# Fitting an antibody to a charged and greasy surface

This site on the acyl-CoA thioesterase of Xanthobacter tagetidis poses a mixed chemical problem. Its strands present small hydrophobic side chains beside glutamates, while its loops carry lysine and arginines. A binder must cover the greasy parts while compensating any charges it shields from water.

Target sequence: MERAQDSAGAPEPGAPVSLDIKVRFSDLDASGHLNNANIVKYIEEARILYYKTVTGMAIPRDLDHWVLAEILVSYRAVGRFDDDIRITIKVPWIKRSSAGWAFTLTRLADGALIAEGSGVHVHVDQATGRGSAIPDRWRQAILDHEGIATGAPAG

Starting antibody Fv: VH: QVQLVQSGGEVKKPGASVKVSCKASGYTFTSYDLSWVRQAPGQGLEWMGWIAPNSGYKNYEQKFQGRVTMTTDTSTGTAYMELRSLTSDDTAVYYCAREMPIVFGPPRPDDGQVWGQGTTVTVSS VL: DIQLTQSPDSLAVSLGERATINCKSSQSYLYDSPFKNSLAWYQQKPGQPPKLLIYWADKRESGVPDRFSGSGSGTDFTLTISSLQAEDVAVYYCQQEYQARDTFGGGTKVDIK

Predicted complex (target, then binder):
């Protein structure tokens, strides 16, 4: 059991979170290229994987506390039917109520950079809709995974 | 209307502790985070930490870890900052401040930052 | 771990003239936005608590006169008082949030020449 999990690519502490997605016919736009909107959806899938594996968030329940405030995507090359795309995602900074995301999308066959960019997720109080402190358990898990040094909360 | 009223000044001996209170009024206490900032005589501003009253989450500046405790009492709308093992270097005016929240629409007129009047703590032998 | 360096330490400006205060941060964000750039400017008059003037580098707090403006991005930020008034004599501090911690600059004292 343990050896099989290791051979299946068990994540190293601090390793970038990656998700591989095969471009399906339904993911194409009218020109036959991977739709720019589906690139944003692929990024969301990678972010959900990050939340599940790094922080242990209960999906979808805990997502209600997060709002995507910004996303910037630079489209570098077209994706095509049946391409295998690796989405790699990390958190370069985290504040009291917001966290910054960085991502790349790479075609596995030739290493081409399909897209890259960044975004901001804000933790919100559902009752007020305003930014609120990221729960310590999630914030600490992200800090530990990314290797970001900061002051720890005291009890 | 929105007010933060702090407890009165205190004189302490080295090694003692001080607990400063900050009474909030005119707004929903749990909707805003609070920060504590101090200023030694003739010196600049020094951030000590923040606390979120709705959850109890907090973060302290590293130099105060182990010496400071920030708490809130939501039933009275009061924040507290306790600093232990005082030295003469802790002589300062201590402020509480209500932080401006992140908002996604137009900011409300009353979302502005608000400061308490300050509490002078003097540590002398 | 962030440092904010203000310059000059003190400044004397004639009434009605422009005052310019600089703040250099040891940390840069890739893009400015209300959710990333937390650079703020504070005014403190003797015997008073600090007062927020500018947040998110260039947004004026409610009730702040329009002679106060903030600018800058990346690591270099400026507070400008376009026409100095007598009531503007104070110490000015920049402040920035990074990794859920706040840091203040060392302050700049503004006096009338």
């Amino acid at each position: 059991m343990e050896r099989a999990q290791d051979s299946a690519g068990a994540p190293e502490p601090g390793a970038p979170v990656s998700l591989d997605i095969k471009v399906r016919f339904s993911d194409l736009d009218a020109s036959g290229h991977l739709n720019n909107a589906n690139i944003v959806k692929y990024i969301e899938e990678a972010r959900i994987l990050y939340y599940k594996t790094v922080t242990g968030m209960a999906i979808p329940r805990d997502l209600d506390h997060w709002v995507l405030a910004e996303i910037l995507v630079s489209y570098r090359a077209v994706g095509r039917f049946d391409d295998d795309i690796r989405i790699t995602i990390k958190v370069p900074w985290i504040k009291r109520s917001s966290a910054g995301w960085a991502f790349t999308l790479t075609r596995l066959a030739d290493g081409a950079l399909i897209a890259e960019g960044s975004g901001v997720h804000v933790h919100v109080d559902q009752a007020t809709g305003r930014g609120s402190a990221i729960p310590d358990r999630w914030r600490q898990a992200i800090l530990d995974h990314e290797g970001i040094a900061t002051g720890a909360p005291a009890g | 209307q929105v007010q933060l009223v702090q407890s009165g000044g205190e004189v302490k001996k080295p090694g003692a502790s001080v607990k400063v209170s900050c009474k909030a009024s005119g707004y929903t206490f749990t909707s805003y985070d609070l920060s504590w900032v101090r200023q030694a005589p003739g010196q600049g501003l020094e951030w000590m930490g923040w606390i979120a009253p709705n959850s109890g989450y907090k973060n302290y500046e590293q130099k105060f870890q182990g010496r400071v405790t920030m708490t809130t009492d939501t039933s009275t709308g009061t924040a507290y900052m306790e600093l232990r093992s005082l030295t003469s270097d802790d002589t300062a005016v201590y402020y509480c401040a209500r932080e401006m929240p992140i908002v996604f629409g137009p900011p409300r007129p009353d979302d502005g930052q608000v400061w308490g009047q300050g509490t002078t703590v003097t540590v002398s032998s | 771990d962030i440092q904010l360096t203000q310059s000059p330490d003190s400044l004397a400006v004639s009434l009605g003239e422009r005052a310019t205060i600089n703040c250099k941060s040891s940390q840069s964000y890739l893009y400015d936005s209300p959710f990333k750039n937390s650079l703020a400017w504070y005014q403190q008059k003797p015997g008073q608590p600090p007062k927020l003037l500018i947040y998110w580098a260039d947004k004026r707090e409610s009730g702040v006169p329009d002679r106060f403006s903030g600018s800058g991005s990346g690591t270099d930020f400026t507070l400008t008082i376009s026409s100095l008034q007598a009531e503007d004599v104070a110490v000015y501090y920049c402040q920035q949030e990074y990794q859920a911690r706040d840091t203040f600059g060392g302050g700049t004292k503004v006096d009338i020449k």

All structures and outcomes here are predictions, with nothing measured. Numbering is sequential along each chain. Antibody residues are marked heavy or light, and unmarked residues belong to the target. Each variant is made from and compared with the reference, the best design so far.

## Variant 1

Q: What do heavy I102T, light Y29W and light S33G do?

A: Computed binding holds level, and the reference stays. Heavy T102 keeps the backbone hydrogen bond to G131 and trades V122 packing for a bond to S97. The edited light positions release W93, K95 and E70, but light F35 gains contacts with K95 and V122, which may compensate.

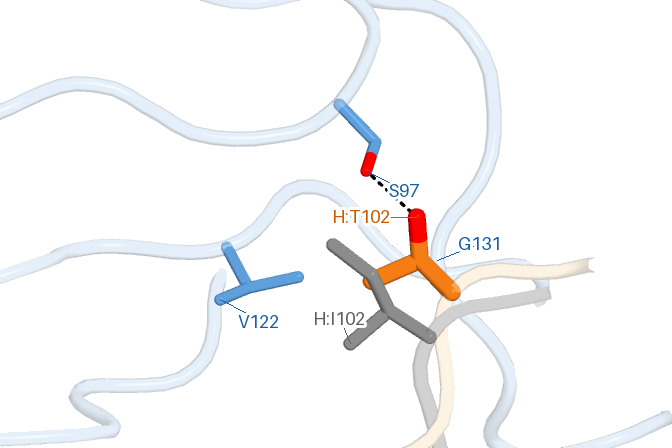
Heavy I102T with target S97, V122 and G131, showing the old side chain in gray, the new in orange and the target in blue. These views use one predicted model apiece and draw its polar contacts as dashes; a bond that most other predictions lack is treated as absent in the text.

## Variant 2

Q: How do light F35L, S38D and Q99N fare?

A: The variant scores about the same and is set aside. Light D38 forms a salt bridge with K95, and light L35 moves from A69 and E70 to V120 and K95. The shorter light N99 loses packing against W93 and I148, possibly cancelling a gain.

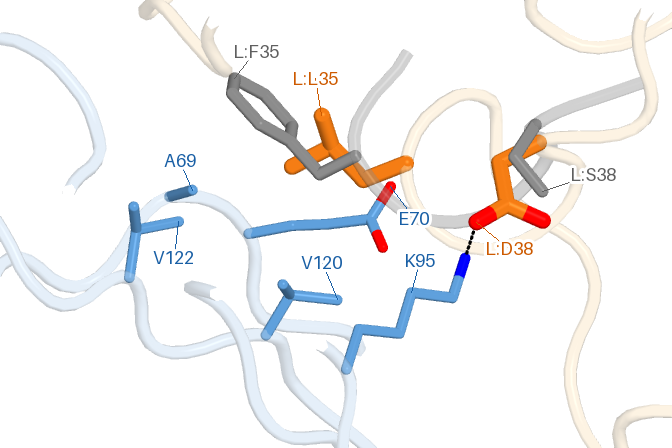
Light F35L and S38D with target A69, E70, K95, V120 and V122.

## Variant 3

Q: What follows from heavy P101Q, I102N and V103W?

A: Computed binding goes down sharply. This CDR-H3 stretch rests against R130 and V122 in the reference. Added polarity and bulk may spoil that fit, but the variant has no reliable pose to inspect.

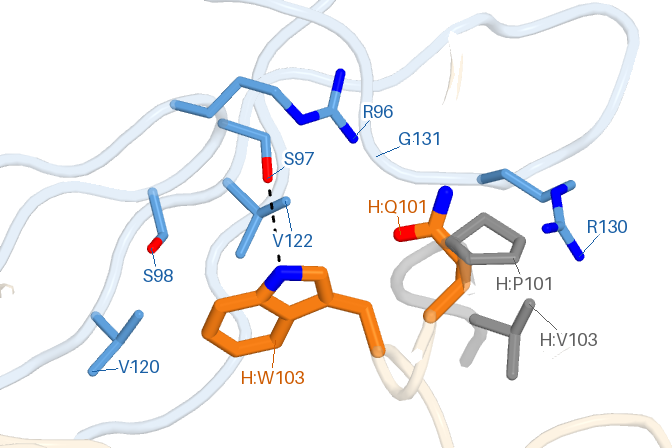
Heavy V103W and P101Q with target R96, V122, R130 and G131.

## Variant 4

Q: What about heavy S31R, Y57I and F104Q?

A: The variant scores far below the reference and cannot be placed confidently. Heavy F104 ordinarily covers V67, A69, V122 and V124, a hydrophobic patch probably ill suited to glutamine. Adding positive charge near R130, or removing the ring along A133 to D136, could also contribute.

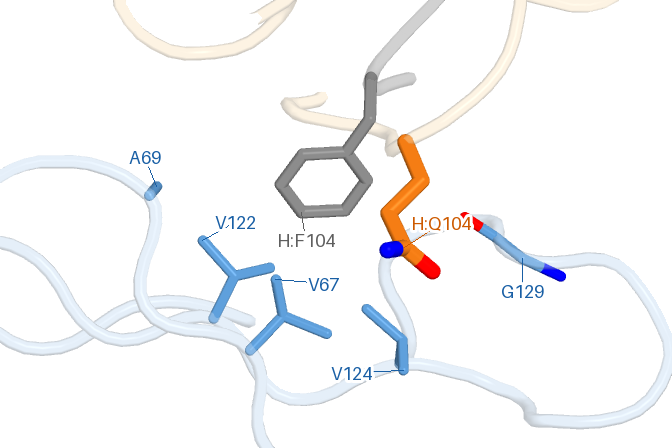
Heavy F104Q with target V67, A69, V122 and V124.

## Variant 5

Q: Where do heavy Y32R, light Y31P and light R101L lead?

A: Computed binding goes down, and the pose is uncertain. Of the original residues, only light Y31 makes substantial contact, with L72. Proline removes its aromatic ring and may reshape CDR-L1, though its effect is not isolated.

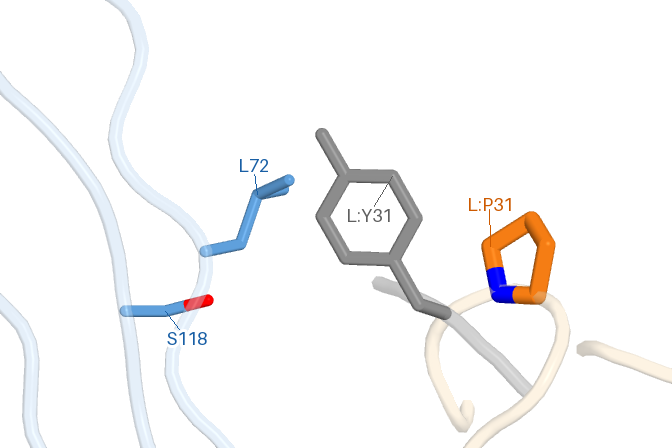
Light Y31P laid onto the reference pose, with target L72 and S118.

## Variant 6

Q: What happens with heavy E99Y and P109E?

A: Computed binding goes up, and both edits enter the reference. Heavy E99 only grazes R96, whereas tyrosine packs against it, and aromatic rings often suit arginine's flat, charged end. Heavy position 109 has no lasting target contact before or after, but an indirect effect remains possible. Light Y31 also gains contact with S118.

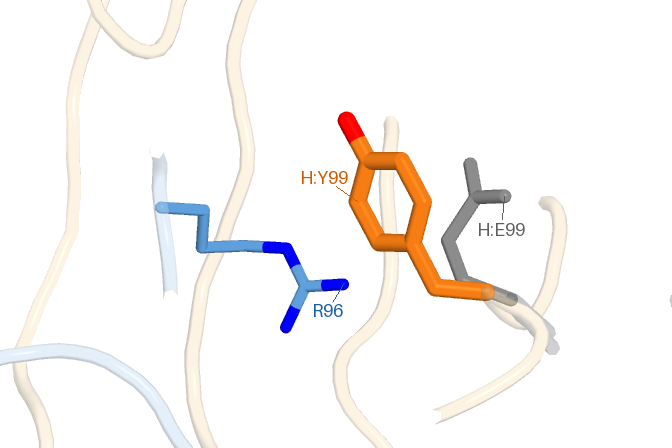
Heavy E99Y with target R96.

## Variant 7

Q: How do light Y29F, Y31D and E97M compare?

A: They score far below the reference, without a dependable pose. The edits remove a hydroxyl near W93 and K95, a ring against L72 and S118, and a carboxylate bonded to the R96 backbone. Methionine cannot readily replace that bond, but any of these losses may matter.

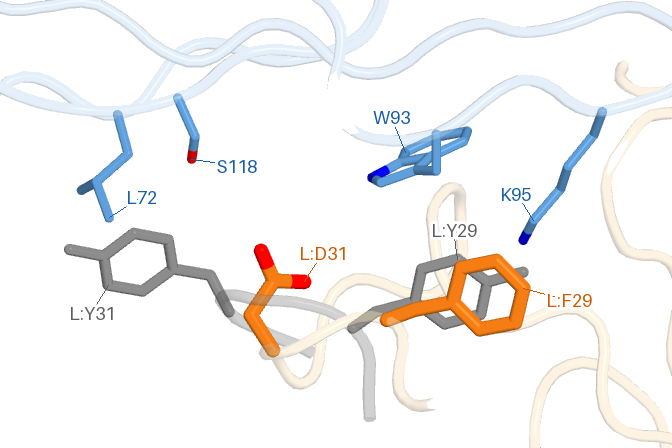
Light Y31D and Y29F with target L72, W93, K95 and S118.

## Variant 8

Q: What comes of heavy W50Y, heavy V103L and light Y29D?

A: The variant scores below the reference. Heavy Y50 retains R96 but loses A133, light D29 gives up W93 and K95, and heavy L103 still meets R130. Reduced aromatic coverage is a plausible cause.

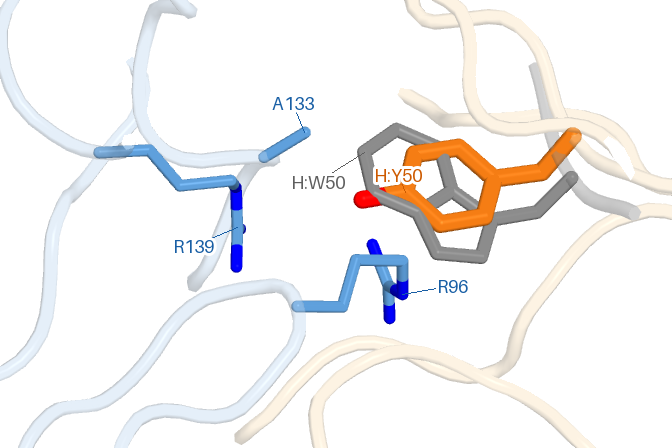
Heavy W50Y with target R96, A133 and R139.

## Variant 9

Q: What does heavy D33Y do alone?

A: Computed binding goes down steeply. The edit removes a salt bridge to R96, and no trustworthy pose emerges. Although R96 accepts a tyrosine at heavy 99, this CDR-H1 position appears to need aspartate's charge, its small size or both.

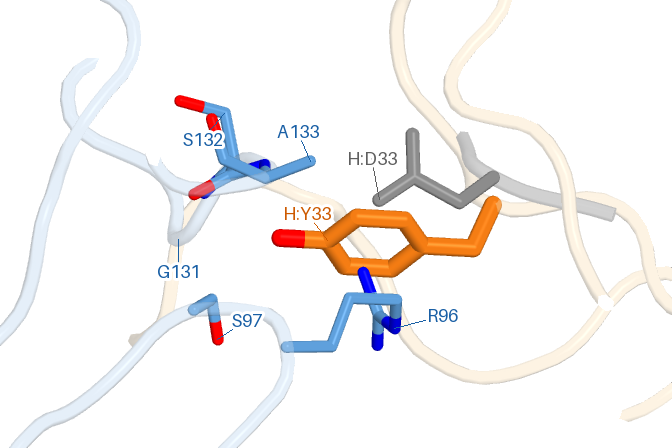
Heavy D33Y laid onto the reference pose, with target R96, S97 and A133.

## Variant 10

Q: What does light S38D do alone?

A: It scores above the reference and is carried forward. Serine hardly reaches K95, while aspartate forms a salt bridge with it. That pairing apparently outweighs looser packing of heavy P101 and V103 against R130. In variant 2, the accompanying edits or the earlier background may have masked this benefit.

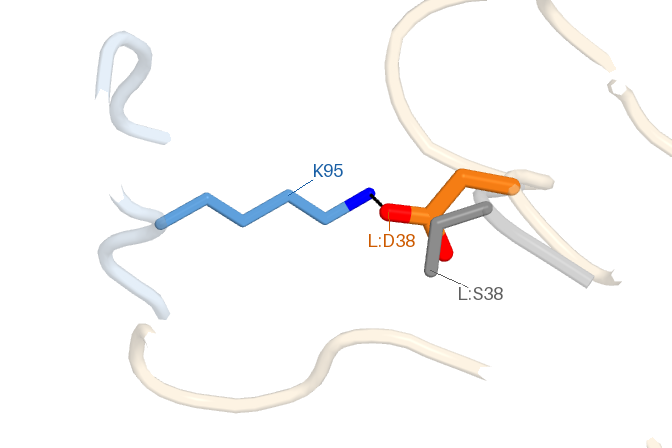
Light S38D with target K95.

## Variant 11

Q: How do heavy Y32G, heavy Y57N and light Y31F fare?

A: Computed binding goes down. Heavy N57 keeps P135 and D136 and adds a hydrogen bond to the D136 backbone. However, light F31 loses L72, and heavy G32 no longer brushes R130. Glycine may also loosen CDR-H1, so the cause is unresolved.

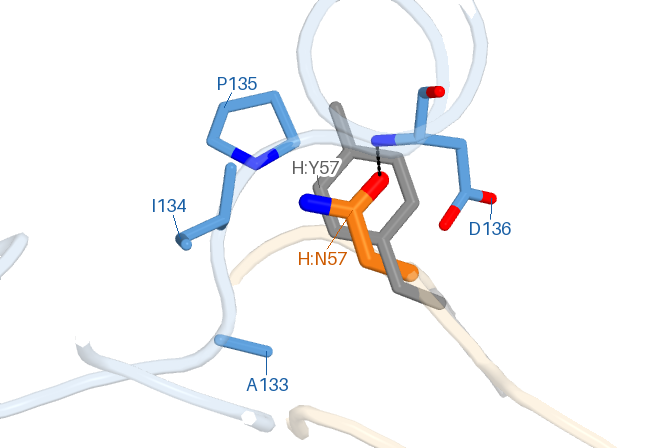
Heavy Y57N with target A133, I134, P135 and D136.

## Variant 12

Q: What about heavy F104Y, heavy R108D and light F35Y?

A: This combination scores far below the reference. Heavy Y104 keeps V67 but loses A69 and V122, suggesting that a hydroxyl fits this patch poorly. Heavy D108 removes a like charge near R130 without forming a salt bridge, and light Y35 loses the backbone hydrogen bond to K95.

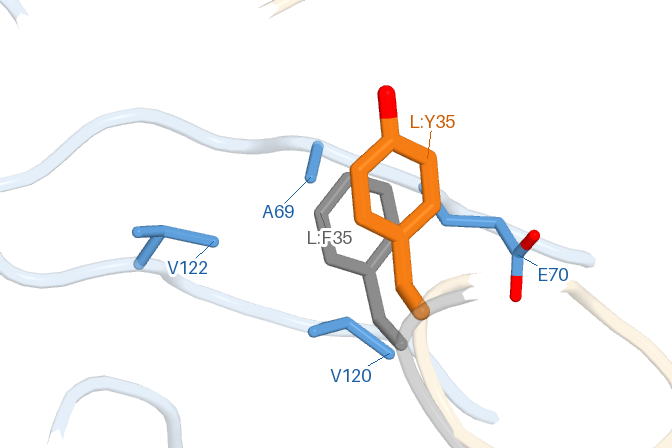
Light F35Y with target A69, E70, V120 and V122.

## Variant 13

Q: What is the effect of heavy D111N?

A: Computed binding goes down greatly. Asparagine has nearly aspartate's shape but cannot maintain the salt bridge to R130, and the pose becomes uncertain. This points to the charge itself as important.

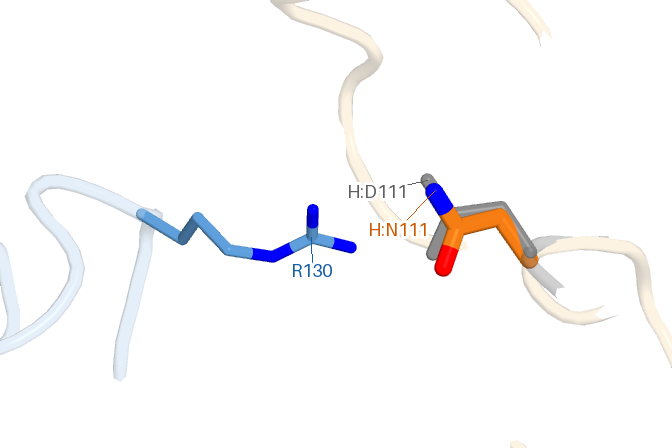
Heavy D111N laid onto the reference pose, with target R130.

## Variant 14

Q: Where do heavy V103Q, heavy D111E and light A100L lead?

A: The result scores far below the reference. Heavy E111 preserves the R130 salt bridge, heavy Q103 packs against R130, and light L100 reaches R139, L143 and T150. Meanwhile, heavy W50 loses A133 and light Q99 loses I148. Crowding is possible, but the contacts do not explain so large a drop.

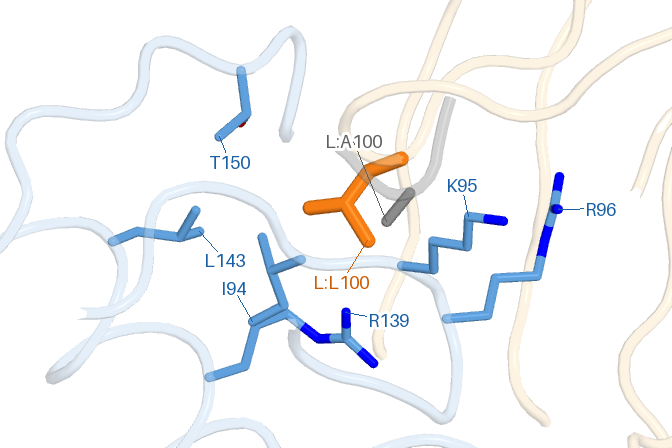
Light A100L with target I94, K95, R139, L143 and T150.

## Variant 15

Q: What follows from heavy Y99N and P101A?

A: Computed binding goes down by a wide margin. Heavy N99 scarcely meets R96, although heavy A101 packs against R130. Together with variant 6, this suggests that the ring at heavy 99 matters, but neither variant changes it alone.

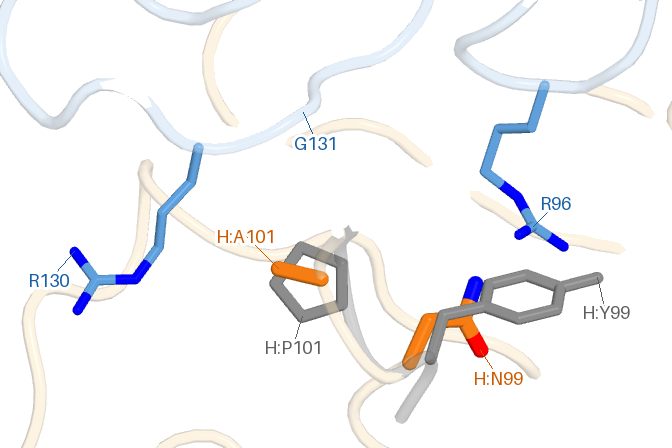
Heavy P101A and Y99N with target R96, R130 and G131.

## Variant 16

Q: What do heavy Y57D, light F35L and light R101Y do?

A: The variant scores above the reference and replaces it. Light Y101 lies against T150 and G151, which arginine only skims, and bonds to the T150 backbone. Heavy D57 bonds to the D136 backbone despite their like charges. Light L35 keeps V120 and exchanges A69 and K95 for E70, while heavy Y32 gains a hydrogen bond to R130. No single edit can take the credit.

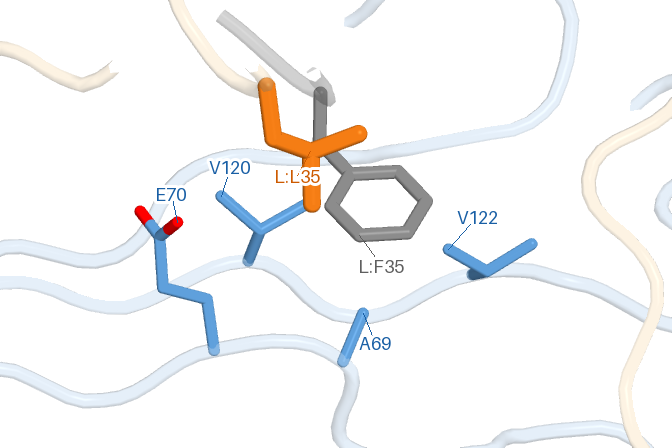
Light F35L with target A69, E70, V120 and V122.

## What this target wants

Variant 16 is the best design, with computed binding far above the start. It carries heavy Y57D, E99Y and P109E, and light F35L, S38D and R101Y.

Final sequence: VH: QVQLVQSGGEVKKPGASVKVSCKASGYTFTSYDLSWVRQAPGQGLEWMGWIAPNSGDKNYEQKFQGRVTMTTDTSTGTAYMELRSLTSDDTAVYYCARYMPIVFGPPREDDGQVWGQGTTVTVSS VL: DIQLTQSPDSLAVSLGERATINCKSSQSYLYDSPLKNDLAWYQQKPGQPPKLLIYWADKRESGVPDRFSGSGSGTDFTLTISSLQAEDVAVYYCQQEYQAYDTFGGGTKVDIK

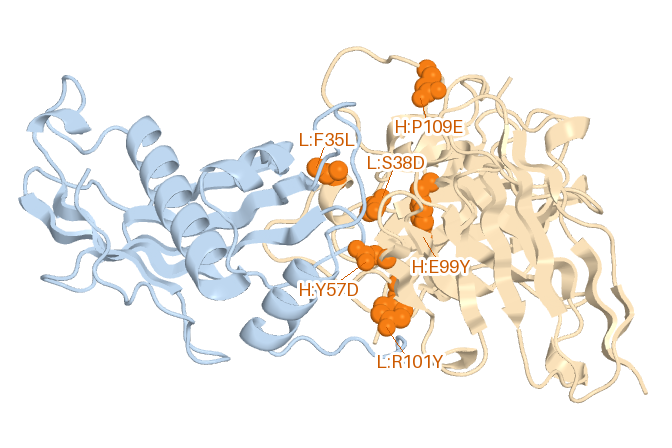
The final complex, with the target pale blue, the binder pale orange and side chains that differ from the start as orange spheres.

The predictions most clearly favor an aspartate for each of three basic loop residues: light D38 for K95, heavy D33 for R96 and heavy D111 for R130. Single edits support each pairing.

With less certainty, they favor aromatic rings at heavy W50 and Y99 against R96, heavy F104 over the hydrophobic patch, light Y29 against W93, light Y31 near S118 and light Y101 against T150 and G151.

They disfavor neutralizing the paired aspartates and, judging from combined edits, stripping those rings or adding polarity at heavy 104. Extra contacts from larger side chains do not by themselves ensure better computed binding.